A tyrosine on a loop of the target stands out at this site, with leucine, isoleucine, glutamine and glutamate side chains from the starting binder gathered around its ring. The target is a Phage-Barnase-EndoU-ColicinE5/D-RelE like nuclease 3 domain-containing protein from Aerococcus, possibly just one domain of it, and the binder is a three-helix minibinder of 84 residues. Every structure and binding outcome described here comes from computation, with no experimental measurement behind it.

Target sequence: MKKILKLSKALLSQLGINVATRNVYMSKGLITHLKKRNHHNVLKYVDYVSSFIEDPDYIGNNPKVPNSFECIKILDENILVAVKLDKKGDYFYIASMYEITDAKLHRNIKSGRLKKFDNRKF

Starting binder: NEEEVEELTEEARALMRRLLRAQIRQEKRASQNSKGKRRVRARRKAIRAAADAYASSEDEEGLERARELIRRLLSEMREEERAQ

Computed backbone of the complex, before any changes:
């Protein structure tokens, strides 16, 4: 497991997540997991995943998974990064990464599941 | 004022998006041809540093410095593409 970033307090506050850790880790097995899930089209983005979490275009909670969230980065594809809190609560980790369609993105924005993120706090 | 900071933030975000798109396109080309691969990989570190500087900026001056770094990297990438 490799630490890739520390979440900002602003991001956690917007998501309503109140936990002791802010550290995000990436497993060496992430690429293998993405290949098994046929997410080959996002493998080129794995080296930049920390920047997608630090400066997402949209973020939102996963209502079915406590203390988890999704980040959306809009590039040539709409890239979703799923981040979960470890079961013991010791750290966050990259659970998955994949493309979503424009239709799904817009539906989730319209419903309020995904909201714009502004990490500026001047 | 808040409108000026928001405008600067949106500009820097747009530039960072352009930088990421350009880098990823170059990495795709380099993976099909080993000749540019080392140079493109070396730039990864600089691009991640620019993203961190942007994300961690705490005032307008820091945001301006991140924007200029991003703009410089974009310019360097475009010059390199034209030379190829």

At the start, binder helix 1 lies against the target's Tyr48 and neighbouring residues, and its arginines pair with the target's Asp55, Asp57 and Asp76. Helix 2 meets the target's Asp47, Glu54, Asp55 and Arg120. Each trial makes one mutation in the current lead, meaning the best design so far, and is judged against that lead.

Trial 1 makes Glu6Arg, and predicted affinity increases. This position on binder helix 1 has no lasting contact with the target as either glutamate or arginine. Elsewhere, binder Gln23 stops packing against target Tyr48, and the backbone of binder Ala55 loses its hydrogen bond to target Arg120. These changes do not explain the gain. The mutation is carried forward.

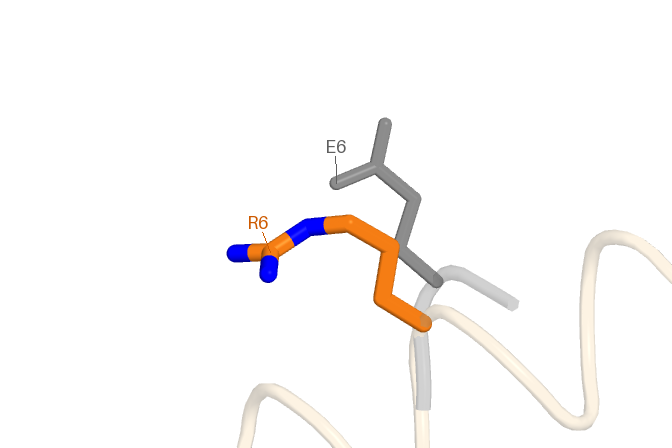
Glu6Arg, with the old side chain in gray and the new one in orange; target residues, blue in these close-ups, are too distant to be drawn here. Here and below, any dashes link polar atoms that lie close in one sampled model; some don't hold up in repeat predictions, and the text doesn't count them.

With Arg21Lys in trial 2, predicted affinity is about the same. In the current lead, this helix 1 arginine rests against target Leu75 and donates a hydrogen bond to its backbone. Lysine keeps the packing without the hydrogen bond, which suggests that a long, positive side chain is enough here. The lead keeps Arg21.

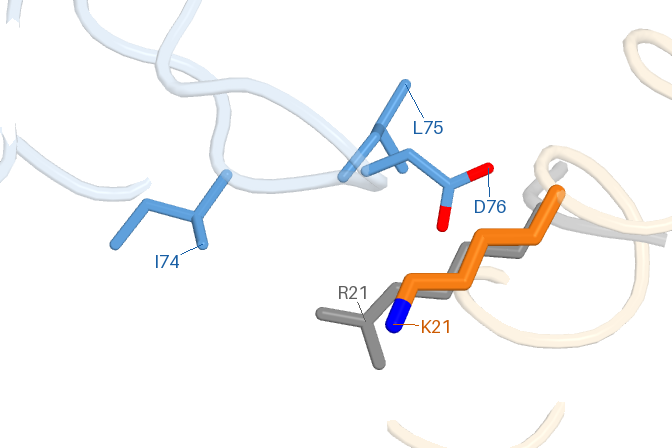
Arg21Lys beside target Ile74, Leu75 and Asp76.

Trial 3 introduces Arg17Asp, and predicted affinity is far lower. The arginine, on helix 1, forms a salt bridge with target Asp57 and a hydrogen bond to the backbone of target Ile74. With aspartate, the binder cannot be placed reliably on the target. A short acid can replace neither interaction and would probably be repelled by Asp57.

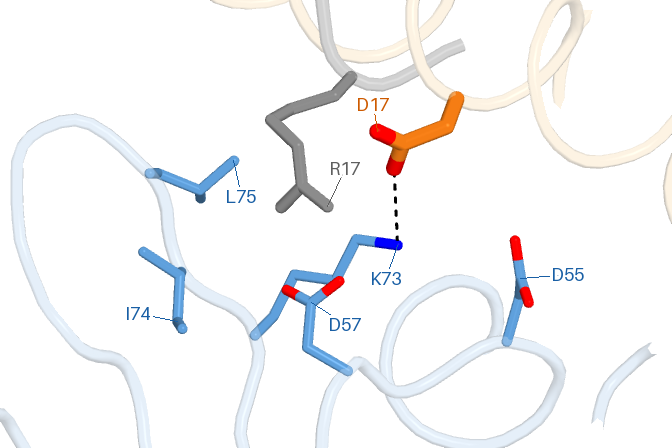
Arg17Asp with target Asp55, Asp57, Lys73, Ile74 and Leu75.

In trial 4, Gln23Glu sharply decreases predicted affinity. This helix 1 glutamine only grazes target Tyr48 in the current lead, yet the mutant yields no trustworthy model of the complex. Such a light contact does not account for the loss. One possibility is that added negative charge is unwelcome on a face that meets several target acids.

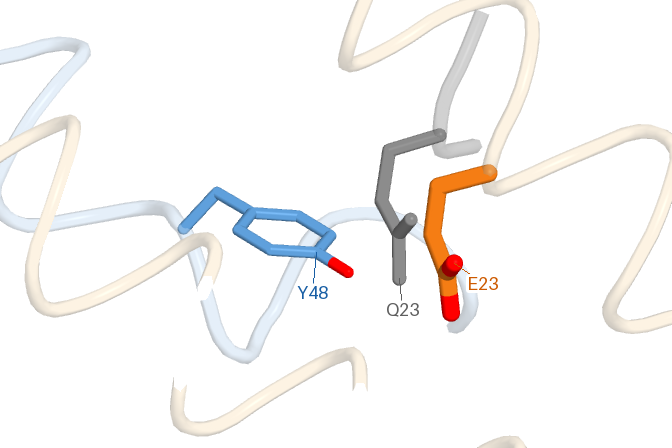
Gln23Glu next to target Tyr48.

Asp52Ser, in trial 5, gives higher predicted affinity. The aspartate on helix 2 sits close to target Glu54, negative charge against negative charge, whereas serine forms a hydrogen bond with that glutamate. The likely benefit is that a small, neutral donor turns a repulsion into an attraction. Binder Arg13 meanwhile loses a hydrogen bond to the backbone of target Pro56. The current lead becomes Glu6Arg + Asp52Ser.

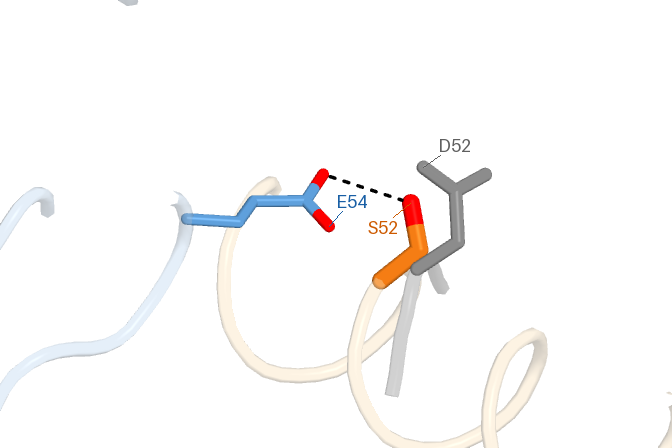
Asp52Ser next to target Glu54.

Trial 6 tests Gly36Ala, and predicted affinity decreases. Neither residue at this helix 2 position keeps a contact with the target, so the interface offers no explanation. Alanine usually suits a helix better than glycine, but that rule of thumb does not anticipate this result. Gly36 stays.

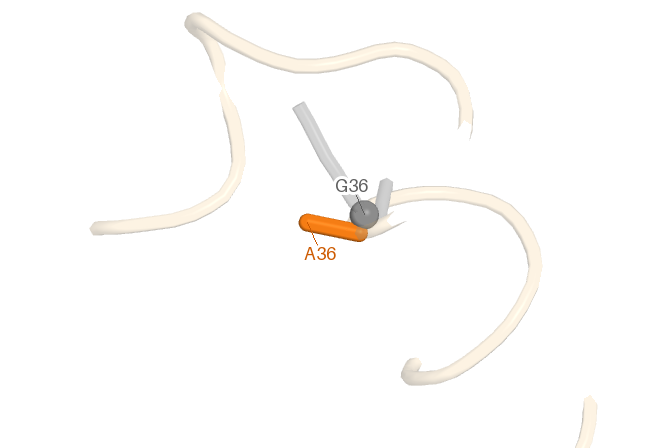
Gly36Ala, with no target residue near enough to be drawn.

Glu58Asp leaves predicted affinity essentially unchanged in trial 7. The position lies in the binder loop after helix 2, where either acid just brushes target Phe122. A hydrogen bond from the backbone of binder Ala55 to target Asn119 disappears at no evident cost. Shortening the side chain while keeping its charge brings no advantage, and the mutation is set aside.

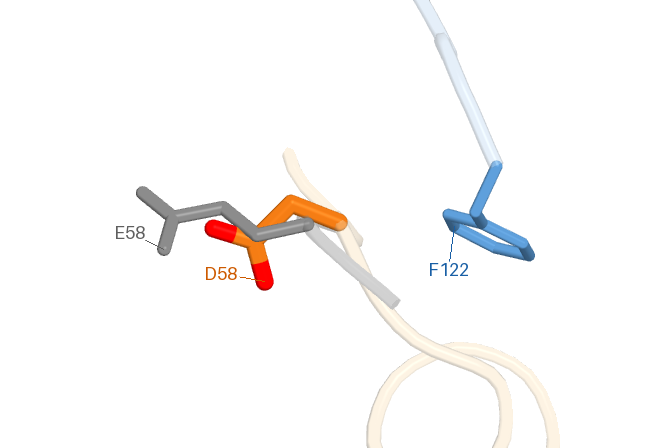
Glu58Asp near target Phe122.

Trial 8 puts Glu58Gln at the same position, and predicted affinity is higher. Where glutamate brushes target Phe122, glutamine also lightly touches target Asn119 and Arg120. These contacts are too faint to explain much. Since aspartate makes no difference and the neutral amide helps, removing the negative charge may be what matters. The current lead is now Glu6Arg + Asp52Ser + Glu58Gln.

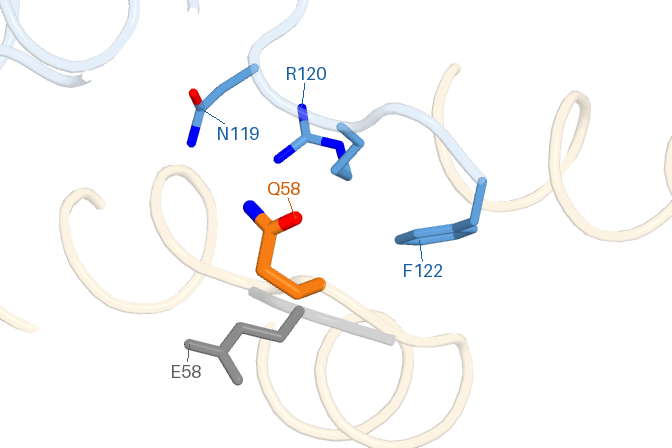
Glu58Gln with target Asn119, Arg120 and Phe122.

After Ala55Gly in trial 9, predicted affinity is lower. This helix 2 alanine packs against target Glu54, while its backbone forms a hydrogen bond with target Asn119. Glycine preserves the hydrogen bond but has no methyl group to supply the packing. That loss, perhaps together with a more flexible helix, is the probable cost, and Ala55 is retained.

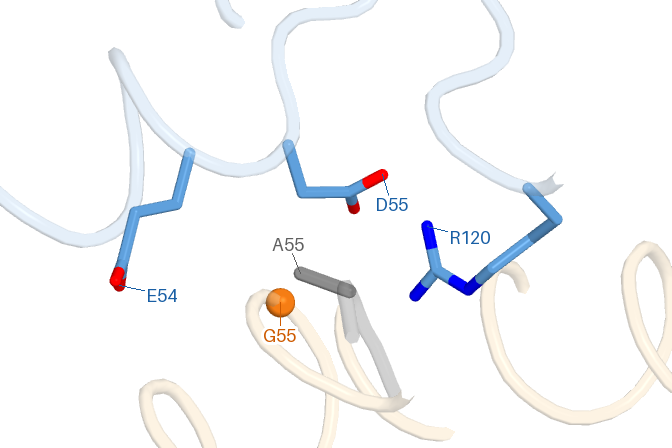
Ala55Gly with target Glu54, Asp55 and Arg120.

In trial 10 the mutation is Ala51Ser, and predicted affinity decreases. Binder Ala51, on helix 2, is in marginal contact with the target's Ser51, and the new serine skims both that residue and target Glu54. Binder Lys28 also ceases to sit near the like charge of target Lys44, which should not hurt. The contacts give no clear cause, though a hydroxyl that sheds water without finding a hydrogen bond partner can be costly.

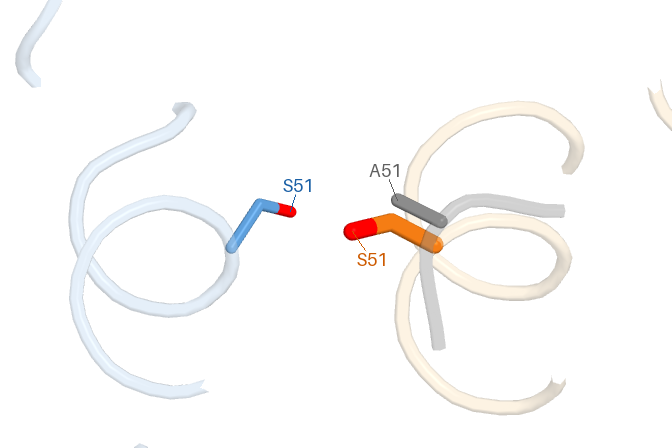
Binder mutation Ala51Ser beside the target's Ser51.

Trial 11 repeats Arg21Lys on the updated lead, and predicted affinity holds about level. Here the arginine has a salt bridge with target Asp76, as well as its packing and backbone hydrogen bond at target Leu75. Lysine retains only the packing, so these particular polar contacts appear dispensable. The current lead is unchanged.

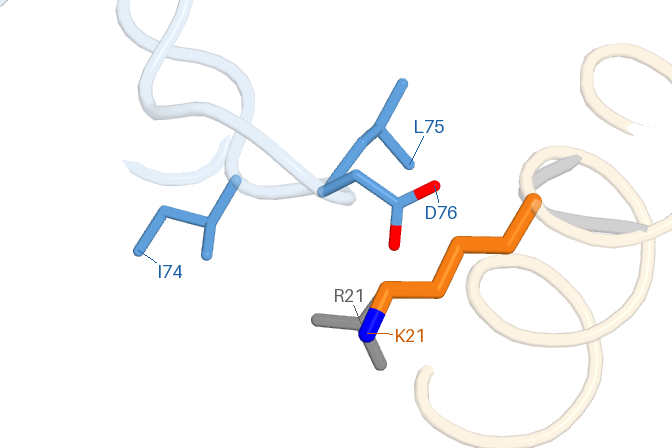
Arg21Lys with target Ile74, Leu75 and Asp76.

Ser57Ala, in trial 12, makes no appreciable difference to predicted affinity. This loop serine forms a hydrogen bond with target Arg120, and alanine bonds to the same residue through its backbone. The main chain seems able to stand in for the hydroxyl. Ser57 remains in the lead.

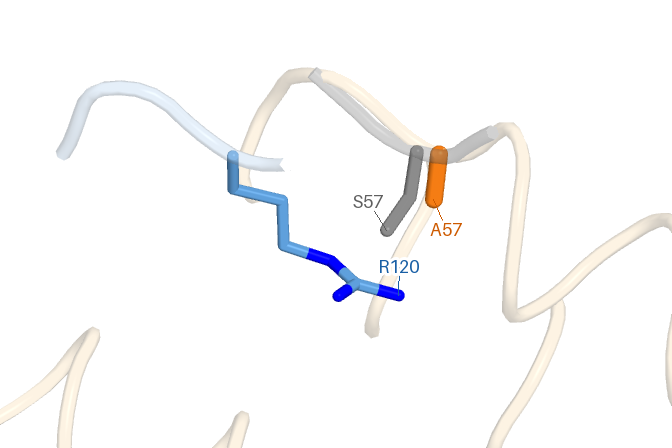
Ser57Ala next to target Arg120.

Trial 13 makes Arg44His, and predicted affinity decreases steeply. From helix 2, the arginine lies against target Asp47 and Tyr48 and forms a salt bridge with Asp47. Histidine still packs against Tyr48 and adds a hydrogen bond to it, but loses Asp47 altogether. Being shorter and mostly uncharged, it presumably cannot serve the acid and the ring together as arginine does.

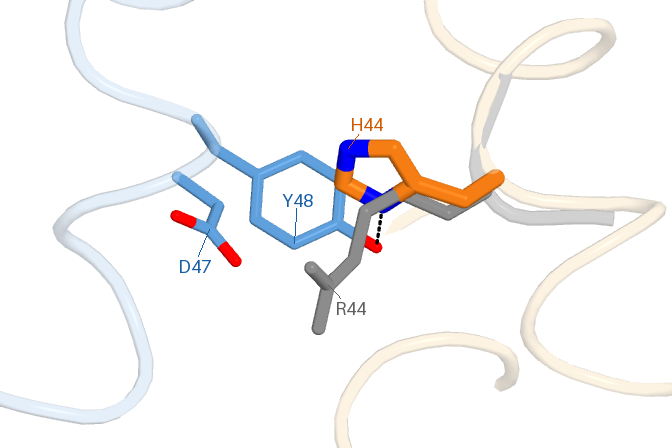
Arg44His with target Asp47 and Tyr48.

With Val5Ile in trial 14, predicted affinity stays much as it is. Both branched side chains pack against target Phe122 from the start of helix 1, so the extra carbon seems to add little. Binder Gln58 gains a hydrogen bond to the backbone of target Asn119, without a clear benefit. The lead keeps Val5.

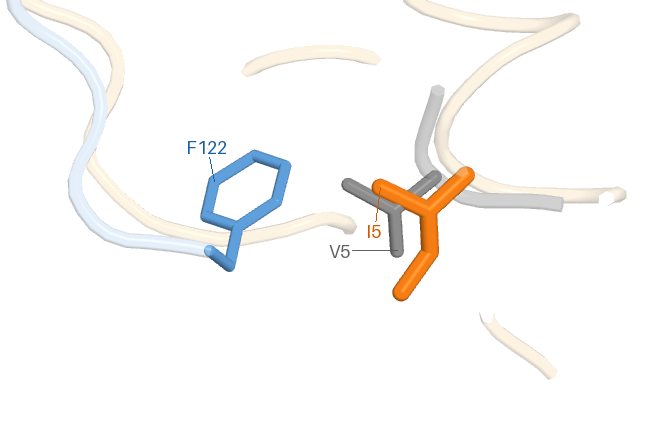
Val5Ile beside target Phe122.

Trial 15 tests Arg13Phe, and predicted affinity is much lower. In the current lead this helix 1 arginine sits near the like charge of target Arg120, an apparent liability, yet with phenylalanine no dependable binding arrangement emerges. The lead's contacts do not explain this. Arg13 pairs with target Asp55 in the starting design, so its charge may still suit the acidic surroundings better than a bulky nonpolar ring does.

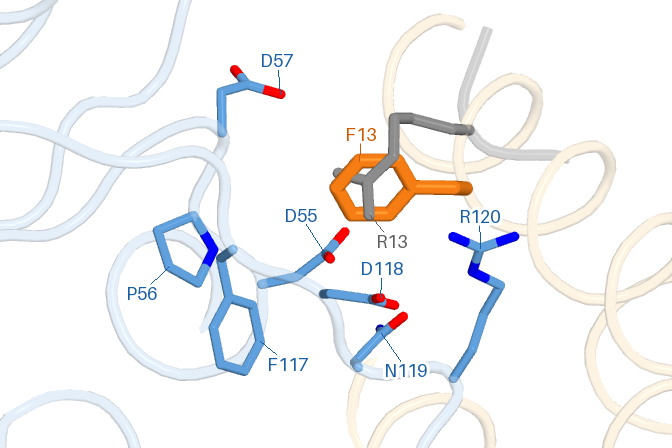
Arg13Phe among target Asp55, Pro56, Asp57, Phe117, Asp118, Asn119 and Arg120.

Ala55Lys, in trial 16, greatly decreases predicted affinity. Alanine's packing against target Glu54 and its backbone bond to target Asn119 both vanish, and lysine finds no stable partner. The losses spread along helix 2: binder Arg44 and Arg48 no longer pack against target Tyr48, nor binder Tyr54 against target Asp55. Although lysine looks like a match for Glu54, it is probably too large for the space and displaces the helix. Together with the glycine result, this suggests a snug fit for a methyl group.

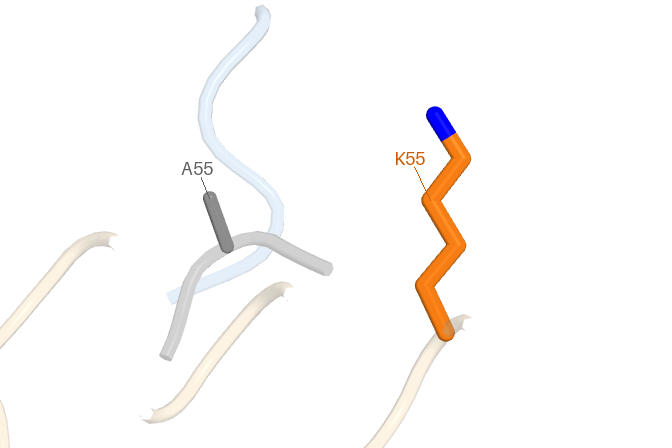
Ala55Lys, with the old binder laid onto the new pose and no target residue close enough to be drawn.

In trial 17, Arg17Glu gives lower predicted affinity. The salt bridge to target Asp57 and the hydrogen bond to the Ile74 backbone give way to an acid facing Asp57. Binder Arg25 also loses its salt bridge to target Asp76, and binder Ser57 its hydrogen bond to target Arg120. New contacts with target Tyr48, from binder Gln23 and Ile47, do not compensate. The drop is smaller than with aspartate, but both acids point to a preference for positive charge here.

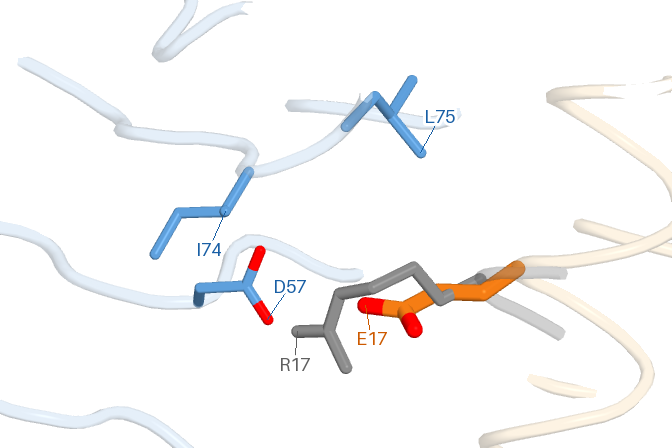
Arg17Glu with target Asp57, Ile74 and Leu75.

The best design overall is the lead from trial 8, Glu6Arg + Asp52Ser + Glu58Gln. Its predicted affinity is far higher than that of the starting binder, and its interface is modelled with confidence.

Final binder: NEEEVRELTEEARALMRRLLRAQIRQEKRASQNSKGKRRVRARRKAIRAAASAYASSQDEEGLERARELIRRLLSEMREEERAQ

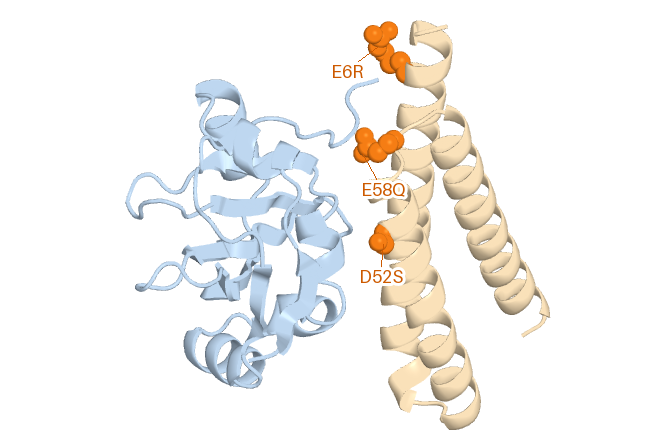
The whole final complex, with the target in pale blue, the binder in pale orange and the side chains that differ from the start as orange spheres.

Against this target, the predictions favor long, positive side chains facing the acidic residues. Binder Arg17 engages target Asp57 and the Ile74 backbone, and binder Arg44 spans target Asp47 and Tyr48. Arginine is also strongly preferred to phenylalanine at binder position 13, while position 21 accepts arginine or lysine against target Leu75. Around target Tyr48, the model places binder Leu20, Ile24, Glu27 and Arg48, although no trial tests them.

Further along helix 2, the predictions favor small residues: alanine at binder positions 51 and 55, and a serine at 52 to bond with target Glu54. They also prefer glutamine to an acid at binder position 58 and arginine to glutamate at 6, for reasons the contacts leave unclear. Valine or isoleucine serves at 5, and serine or alanine at 57. The binder residues to avoid are acids at 17, 23 and 52, histidine at 44, serine at 51, alanine in place of Gly36, and either glycine or a long lysine at 55.